A minibinder against an SseB N-terminal domain-containing protein

The starting design is a 63-residue minibinder that lays its strands along exposed strands of its target, an SseB protein N-terminal domain-containing protein from Planctomycetia. All structures and binding outcomes here are computed, not measured.

Target: MSDSTPNVHEAINNGDVPDIHSKILASEFILLSTSKAGENEEENVGALTAELEDVEVLIAFTSEENAKAFVDEMDDLFAEDESVDGILVNGSAMLEYMPDGYGLLLDPELEPCSLMKPDVTASVLALQN

Starting design: QEEEAEAVVVSLRRLGKRARFRFHPNPALYALIQAAKSGESDAELYTFTKNPDGSVTVTRRRR

Computed backbone of the complex, before any changes:
């Protein structure tokens, strides 16, 4: 159920590491990846990420609707007739897929949205174990 | 004034930051997506397609 979506964003904005961890584990997320795996795909297949000035973040969405809205909004990223895959993962899996040293950018350009910086993310990941 | 200096750089107004989006290799995620496409995983898979008229079509695969 996605009614915990505002709670995840609030936890991230508060920087409350145990609360963030709990809310992420209670939630599901959509990650984006390329859908063009069939041709010259091996080196170009990956998760959508962003470089924000001096930090790297994994991009995730709290709903299919938000992921769709992002793809719709970002004409510079998604060409006409281009497809992108989205896969629904639970919060624990999302944390397992998190690249080392990355943060999390949740629902970019949507309302609400939140940025979990890499240092906070590392603290959250420490709770996974 | 337009912030179009770089093709992939987007201003994220809510964060007050500029962002360069890209797909970075993630073998574990790629493997999960392939397993979902083949039916080996129950994971919900979506495909978002940008249509010629600018709209987005969502195709869902549910278990």
């Amino acid at each position: 159920m996605s009614d915990s979506t505002p709670n995840v964003h609030e936890a991230i904005n508060n920087g409350d590491v145990p609360d963030i961890h709990s809310k992420i584990l209670a939630s599901e997320f959509i990650l984006l990846s390329t859908s063009k795996a069939g041709e010259n795909e091996e080196e170009n297949v990956g998760a959508l990420t962003a470089e924000l000035e001096d930090v790297e973040v994994l991009i995730a969405f709290t709903s299919e609707e938000n992921a769709k809205a992002f793809v719709d909004e970002m004409d510079d990223l998604f060409a006409e007739d281009e497809s992108v895959d989205g896969i629904l993962v639970n919060g624990s899996a999302m944390l397992e897929y998190m690249p080392d040293g990355y943060g999390l950018l949740l629902d970019p350009e949507l309302e609400p949205c939140s940025l979990m910086k890499p240092d906070v993310t590392a603290s959250v990941l420490a709770l996974q174990n | 004034q337009e912030e179009e200096a770089e093709a992939v750089v987007v201003s994220l107004r809510r964060l007050g930051k500029r962002a360069r989006f890209r797909f970075h290799p993630n073998p574990a995620l790629y493997a999960l997506i392939q397993a979902a496409k083949s039916g080996e995983s129950d994971a919900e898979l979506y495909t978002f397609t940008k249509n010629p008229d600018g709209s987005v079509t969502v195709t869902r695969r549910r278990r």

The binder's second strand pairs with target Ala47, Thr49 and Glu51, and its third with target Val84 and Gly86. The intervening helix rests on target Ile87 and Tyr97, while binder Lys50 reaches into an acidic loop. Each step mutates the incumbent, the best binder so far, and only improvements carry forward.

The first step changes leucine 12 to phenylalanine, lysine 17 to arginine and leucine 29 to phenylalanine. Predicted binding is weaker than the incumbent's. Both rings touch more of the target, but Arg17 loses the salt bridge to target Glu53. The contacts single out no cause.

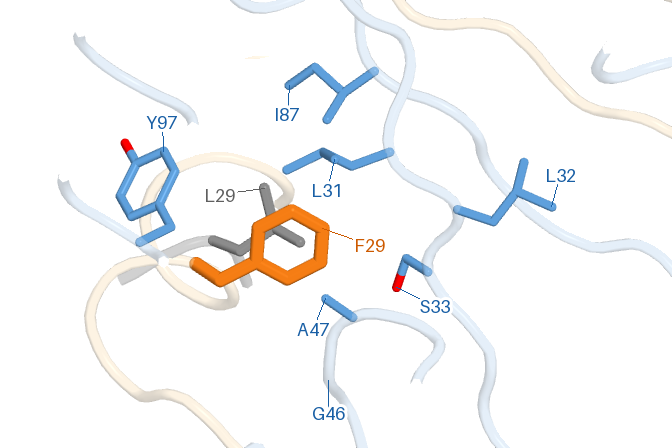
Leucine 29 to phenylalanine near target Leu31, Ile87 and Tyr97, with the old side chain gray, the new orange and target residues blue. Each close-up shows one of several predicted models, with close polar atoms joined by dashes; the description keeps to bonds found in a majority of the models.

For arginine 13 to tyrosine with arginines 14 and 18 to glutamate, binding is expected to hold. Position 14 trades a salt bridge with target Glu111 for repulsion, but backbone hydrogen bonding to target Glu109 persists and may matter more.

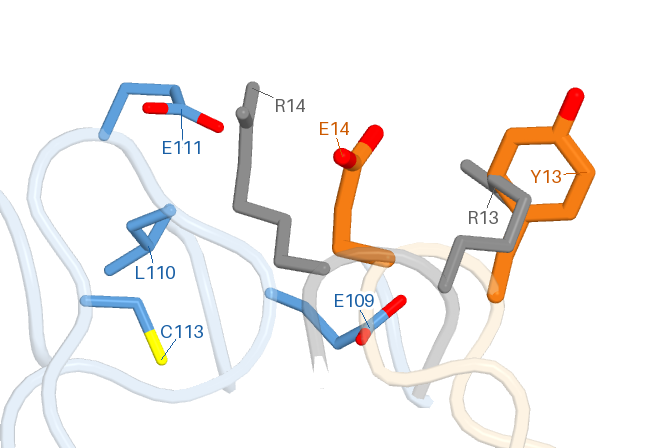
Arginine 14 to glutamate and arginine 13 to tyrosine, beside target Glu109 and Glu111.

Glutamate 2 to serine, lysine 37 to arginine and glutamate 44 to isoleucine are together predicted to be affinity-neutral. Ser2 makes no lasting contact, Arg37 preserves the salt bridge to target Asp85, and Ile44 keeps the backbone bond to target Leu88.

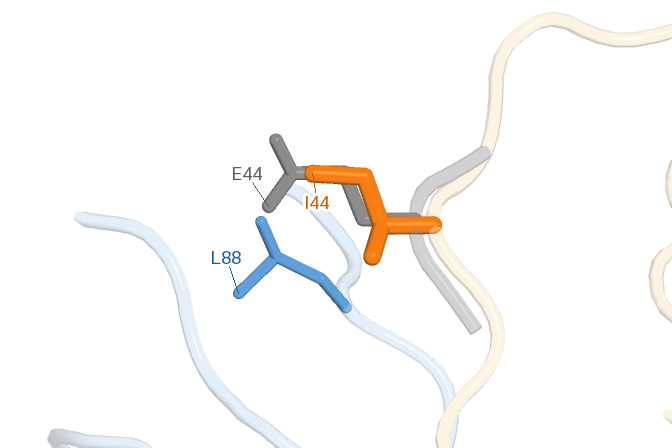
Glutamate 44 to isoleucine, beside target Leu88.

With phenylalanine 21 to tryptophan, phenylalanine 23 to threonine, glutamate 44 to valine and threonine 47 to serine, modelled binding is on par with the incumbent's. Trp21 occupies the same hydrophobic patch. Thr23 leaves target Leu48 and Val84 but hydrogen-bonds to target Thr34, perhaps in compensation.

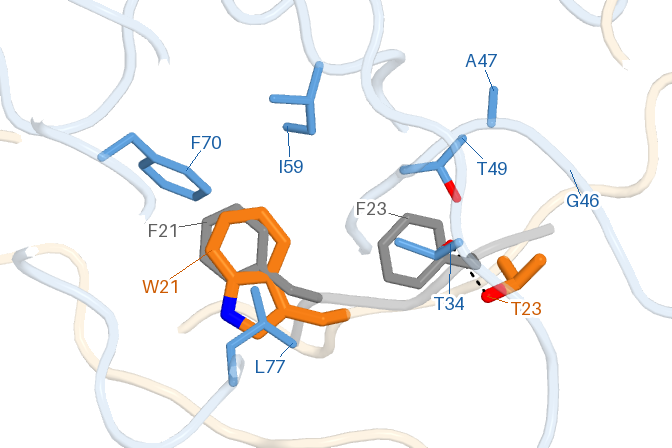
Phenylalanine 23 to threonine and phenylalanine 21 to tryptophan, with target Thr34, Ile59 and Phe70.

For arginine 14 to leucine, arginine 22 to phenylalanine, tyrosine 30 to tryptophan and proline 52 to asparagine, the model expects binding to hold. Salt bridges to target Glu51, Glu56 and Glu111 disappear, but Phe22 keeps the strand pairing and lies across target Thr49 to Glu51, possibly offsetting the loss.

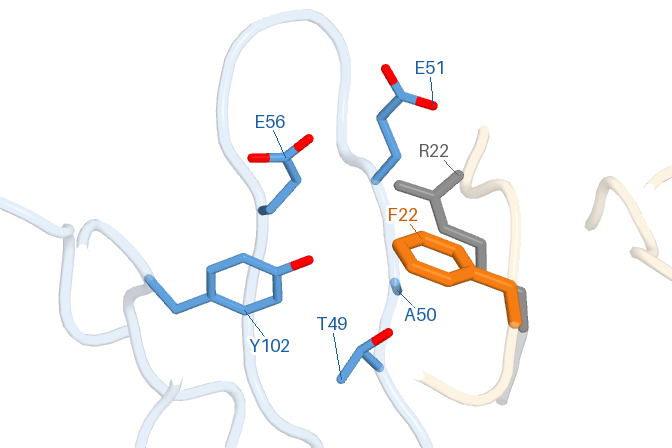
Arginine 22 to phenylalanine, with target Thr49, Glu51 and Glu56.

Phenylalanine 23 to methionine, tyrosine 30 to isoleucine, threonine 47 to aspartate and lysine 50 to valine are computed to be affinity-neutral as a set. Met23 covers much the same surface as the ring. Val50 gives up lysine's hydrogen bonds and its salt bridge to target Asp75, and the contacts do not explain why this is tolerated.

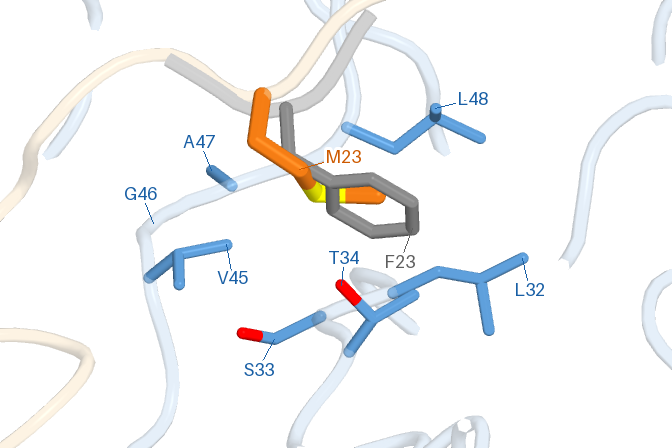
Phenylalanine 23 to methionine, with target Ser33, Thr34 and Leu48.

The next step combines glutamate 2 to phenylalanine, histidine 24 to glutamate and glutamate 44 to valine. Predicted binding is stronger than the incumbent's, and all three carry forward. Glu24 keeps its strand pairing and gains a hydrogen bond with target Tyr102. That may help, as may removing negative charges at binder positions 2 and 44 near an acidic target, but neither effect is isolated.

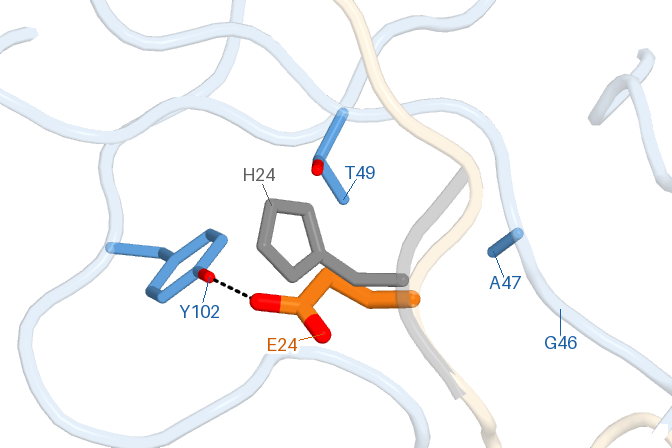
Histidine 24 to glutamate, with target Ala47, Thr49 and Tyr102.

For valine 44 to leucine, lysine 50 to arginine and proline 52 to glutamate, binding is expected to fall. Arg50 retains hydrogen bonds to the acidic loop but loses the salt bridge to target Asp75, and Glu52 probably repels target Glu80 and Asp81.

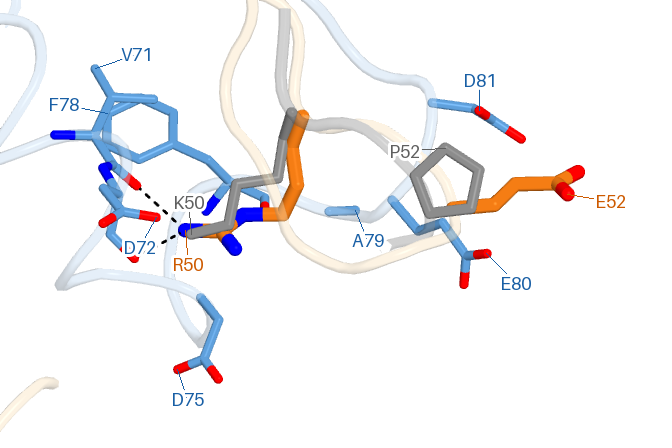
Lysine 50 to arginine and proline 52 to glutamate, with target Asp75, Glu80 and Asp81.

Alanine 28 to leucine, valine 44 to alanine and lysine 50 to aspartate are predicted to reduce affinity sharply. Leu28 and Ala44 keep their partners, whereas Asp50 abandons lysine's network and faces target Asp75. Since valine was tolerated here, repulsion is a likelier explanation than lost bonds alone.

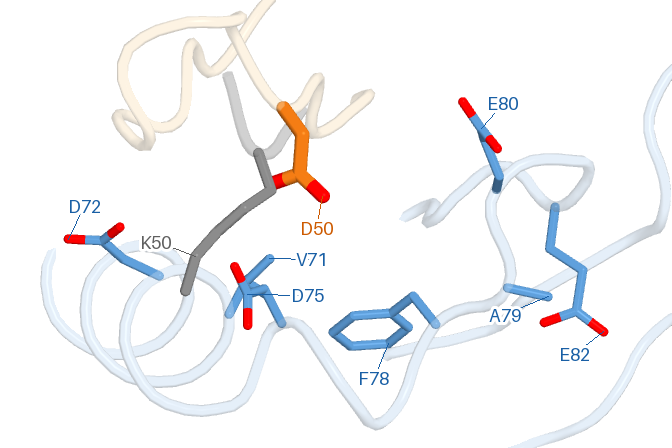
Lysine 50 to aspartate, with target Asp72, Asp75 and Glu80.

With glutamate 24 to glutamine, leucine 45 to lysine, phenylalanine 48 to leucine and valine 58 to alanine, modelled binding is far weaker than the incumbent's. Gln24 and Ala58 keep their partners, and Lys45 forms a salt bridge with target Asp85. Leu48 no longer reaches target Leu32, Lys68 or Val71, which suggests an underfilled hydrophobic pocket.

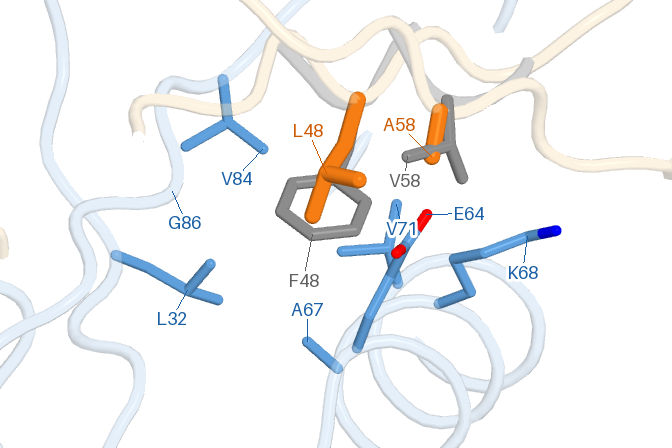
Phenylalanine 48 to leucine and valine 58 to alanine, with target Leu32, Lys68 and Val71.

For glutamate 3 to glutamine, valine 10 to phenylalanine, alanine 28 to glycine and valine 44 to lysine, the model expects binding to fall. Phe10 and Lys44 preserve existing contacts. Gly28 only grazes target Tyr97 and may loosen the binder's helix, since glycine makes a backbone more flexible.

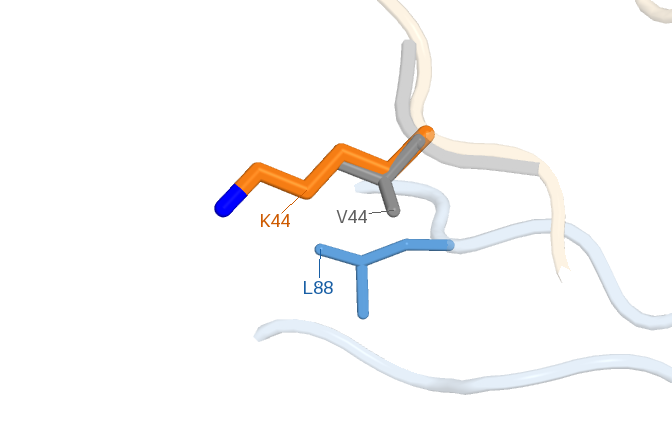
Valine 44 to lysine, beside target Leu88.

Leucine 15 to arginine, glutamate 24 to histidine, phenylalanine 48 to tryptophan and lysine 50 to isoleucine are computed to be strongly affinity-reducing. Arg15 leaves target Leu105, His24 loses the hydrogen bond to target Tyr102, and Ile50 cannot form a salt bridge with target Asp75. Trp48 touches more of the target, but these losses obscure whether it fits well.

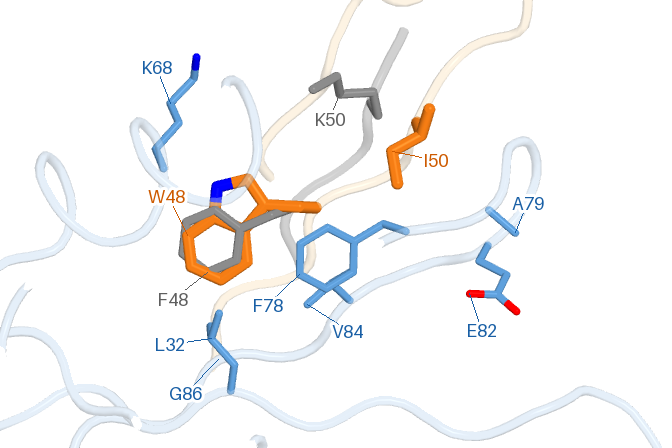
Phenylalanine 48 to tryptophan and lysine 50 to isoleucine, with target Leu32, Phe78 and Val84.

With asparagine 26 to aspartate, lysine 50 to arginine and valine 58 to isoleucine, predicted binding is much weaker than the incumbent's. Arg50 forms salt bridges with target Asp72 and Asp75 but loses backbone pairing with Asp81 and Glu82. Asp26 cannot donate asparagine's hydrogen bond to the backbone of target Tyr97, and Ile58 scarcely meets the target helix. Charge pairing apparently cannot make up for the poorer fit.

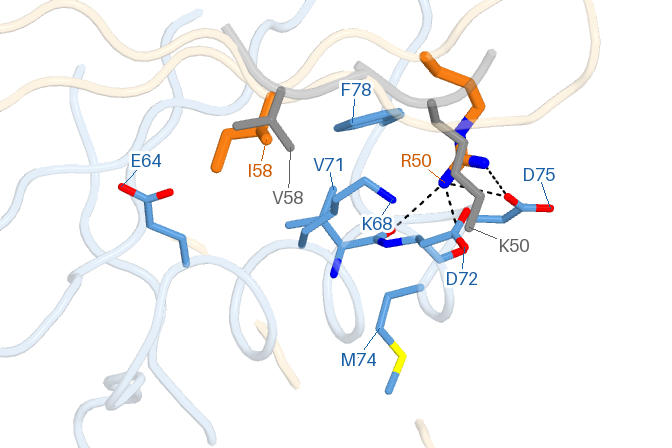
Lysine 50 to arginine and valine 58 to isoleucine, with target Glu64, Asp72 and Asp75.

For glutamine 1 to histidine, lysine 17 to arginine, leucine 32 to aspartate and proline 52 to lysine, binding is expected to rise, and this variant becomes the incumbent. His1 hydrogen-bonds to the backbone of target Asp75 and Asp76, Asp32 bonds to target Tyr97, and Lys52 forms a salt bridge with target Asp81. Together these plausibly outweigh the bridge to target Glu53 that Arg17 gives up.

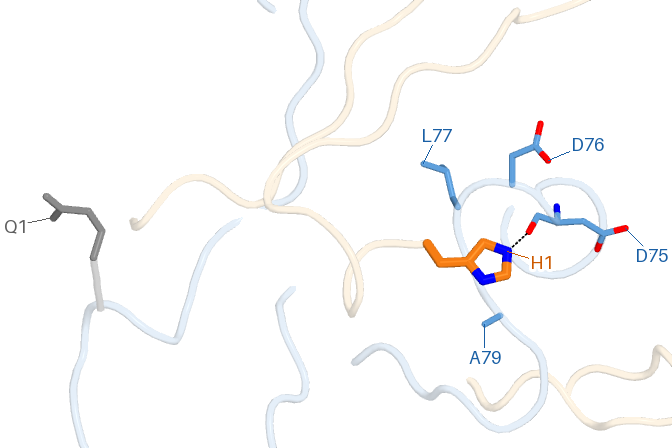
Glutamine 1 to histidine near target Asp75 and Asp76, with the old binder laid onto the new pose.

Valine 10 to asparagine, proline 25 to tyrosine and tyrosine 46 to arginine are predicted to reduce affinity greatly. Asn10 leaves target Met74 and Leu77. Arg46 gains a salt bridge with target Glu64 but loses the ring's packing against target Ile30, and binder His1 sheds contacts too. Lost hydrophobic contact is a likely contributor.

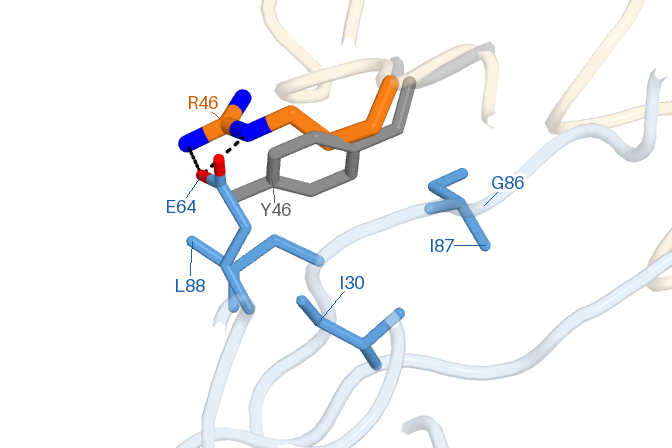
Tyrosine 46 to arginine, with target Ile30, Glu64 and Gly86.

With leucine 12 to histidine, proline 27 to glycine and tyrosine 30 to serine, modelled binding is weaker than the incumbent's. His12 slips off target Glu109, Ser30 falls short of target Glu42, and binder His1 again loses contacts. Gly27 has no stable target partner, so any effect may come through helix flexibility.

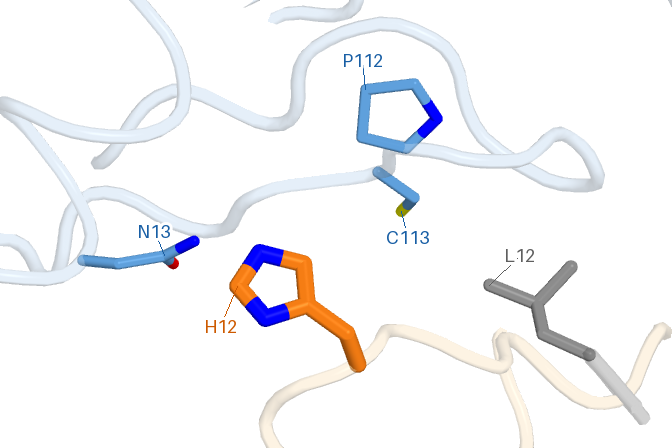
Leucine 12 to histidine near target Pro112 and Cys113, with the old binder laid onto the new pose.

The best design overall carries His1, Phe2, Arg17, Glu24, Asp32, Val44 and Lys52. It is predicted to bind far better than the start, through a confidently modelled interface.

Final design: HFEEAEAVVVSLRRLGRRARFRFEPNPALYADIQAAKSGESDAVLYTFTKNKDGSVTVTRRRR

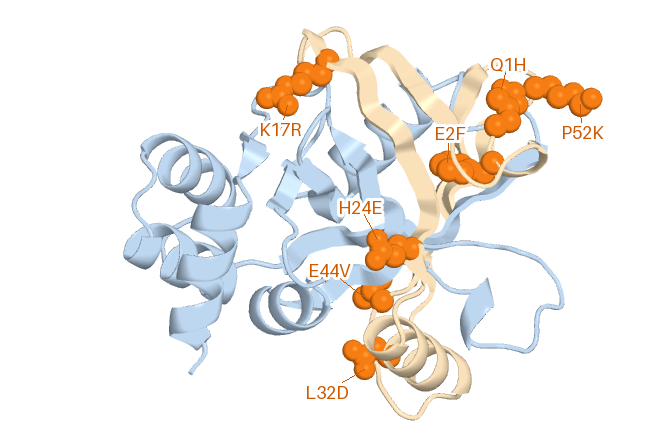
The final complex, with the target pale blue, the binder pale orange and side chains that differ from the start as orange spheres.

The predictions favor a binder that pairs its backbone with both target strands and covers the hydrophobic patches beside them. On the binder, that means phenylalanine at 48, tyrosine at 46, an aromatic ring at 21 and nonpolar residues at 10 and 15. Around the target's acidic loop they favor binder Lys50, Lys52 and His1, and near its tyrosines, hydrogen-bond acceptors at 24 and 32, although Glu24's bond to target Tyr102 is absent from the final model. Binder positions 14, 22, 23 and 44 accept varied side chains.

Because every step combines mutations, these preferences remain inferences. The predictions argue against acidic residues at binder positions 50 and 52, arginine as a substitute for Lys50, a smaller side chain at 48, glycine in the helix, and trading hydrophobic packing on the third strand for a salt bridge.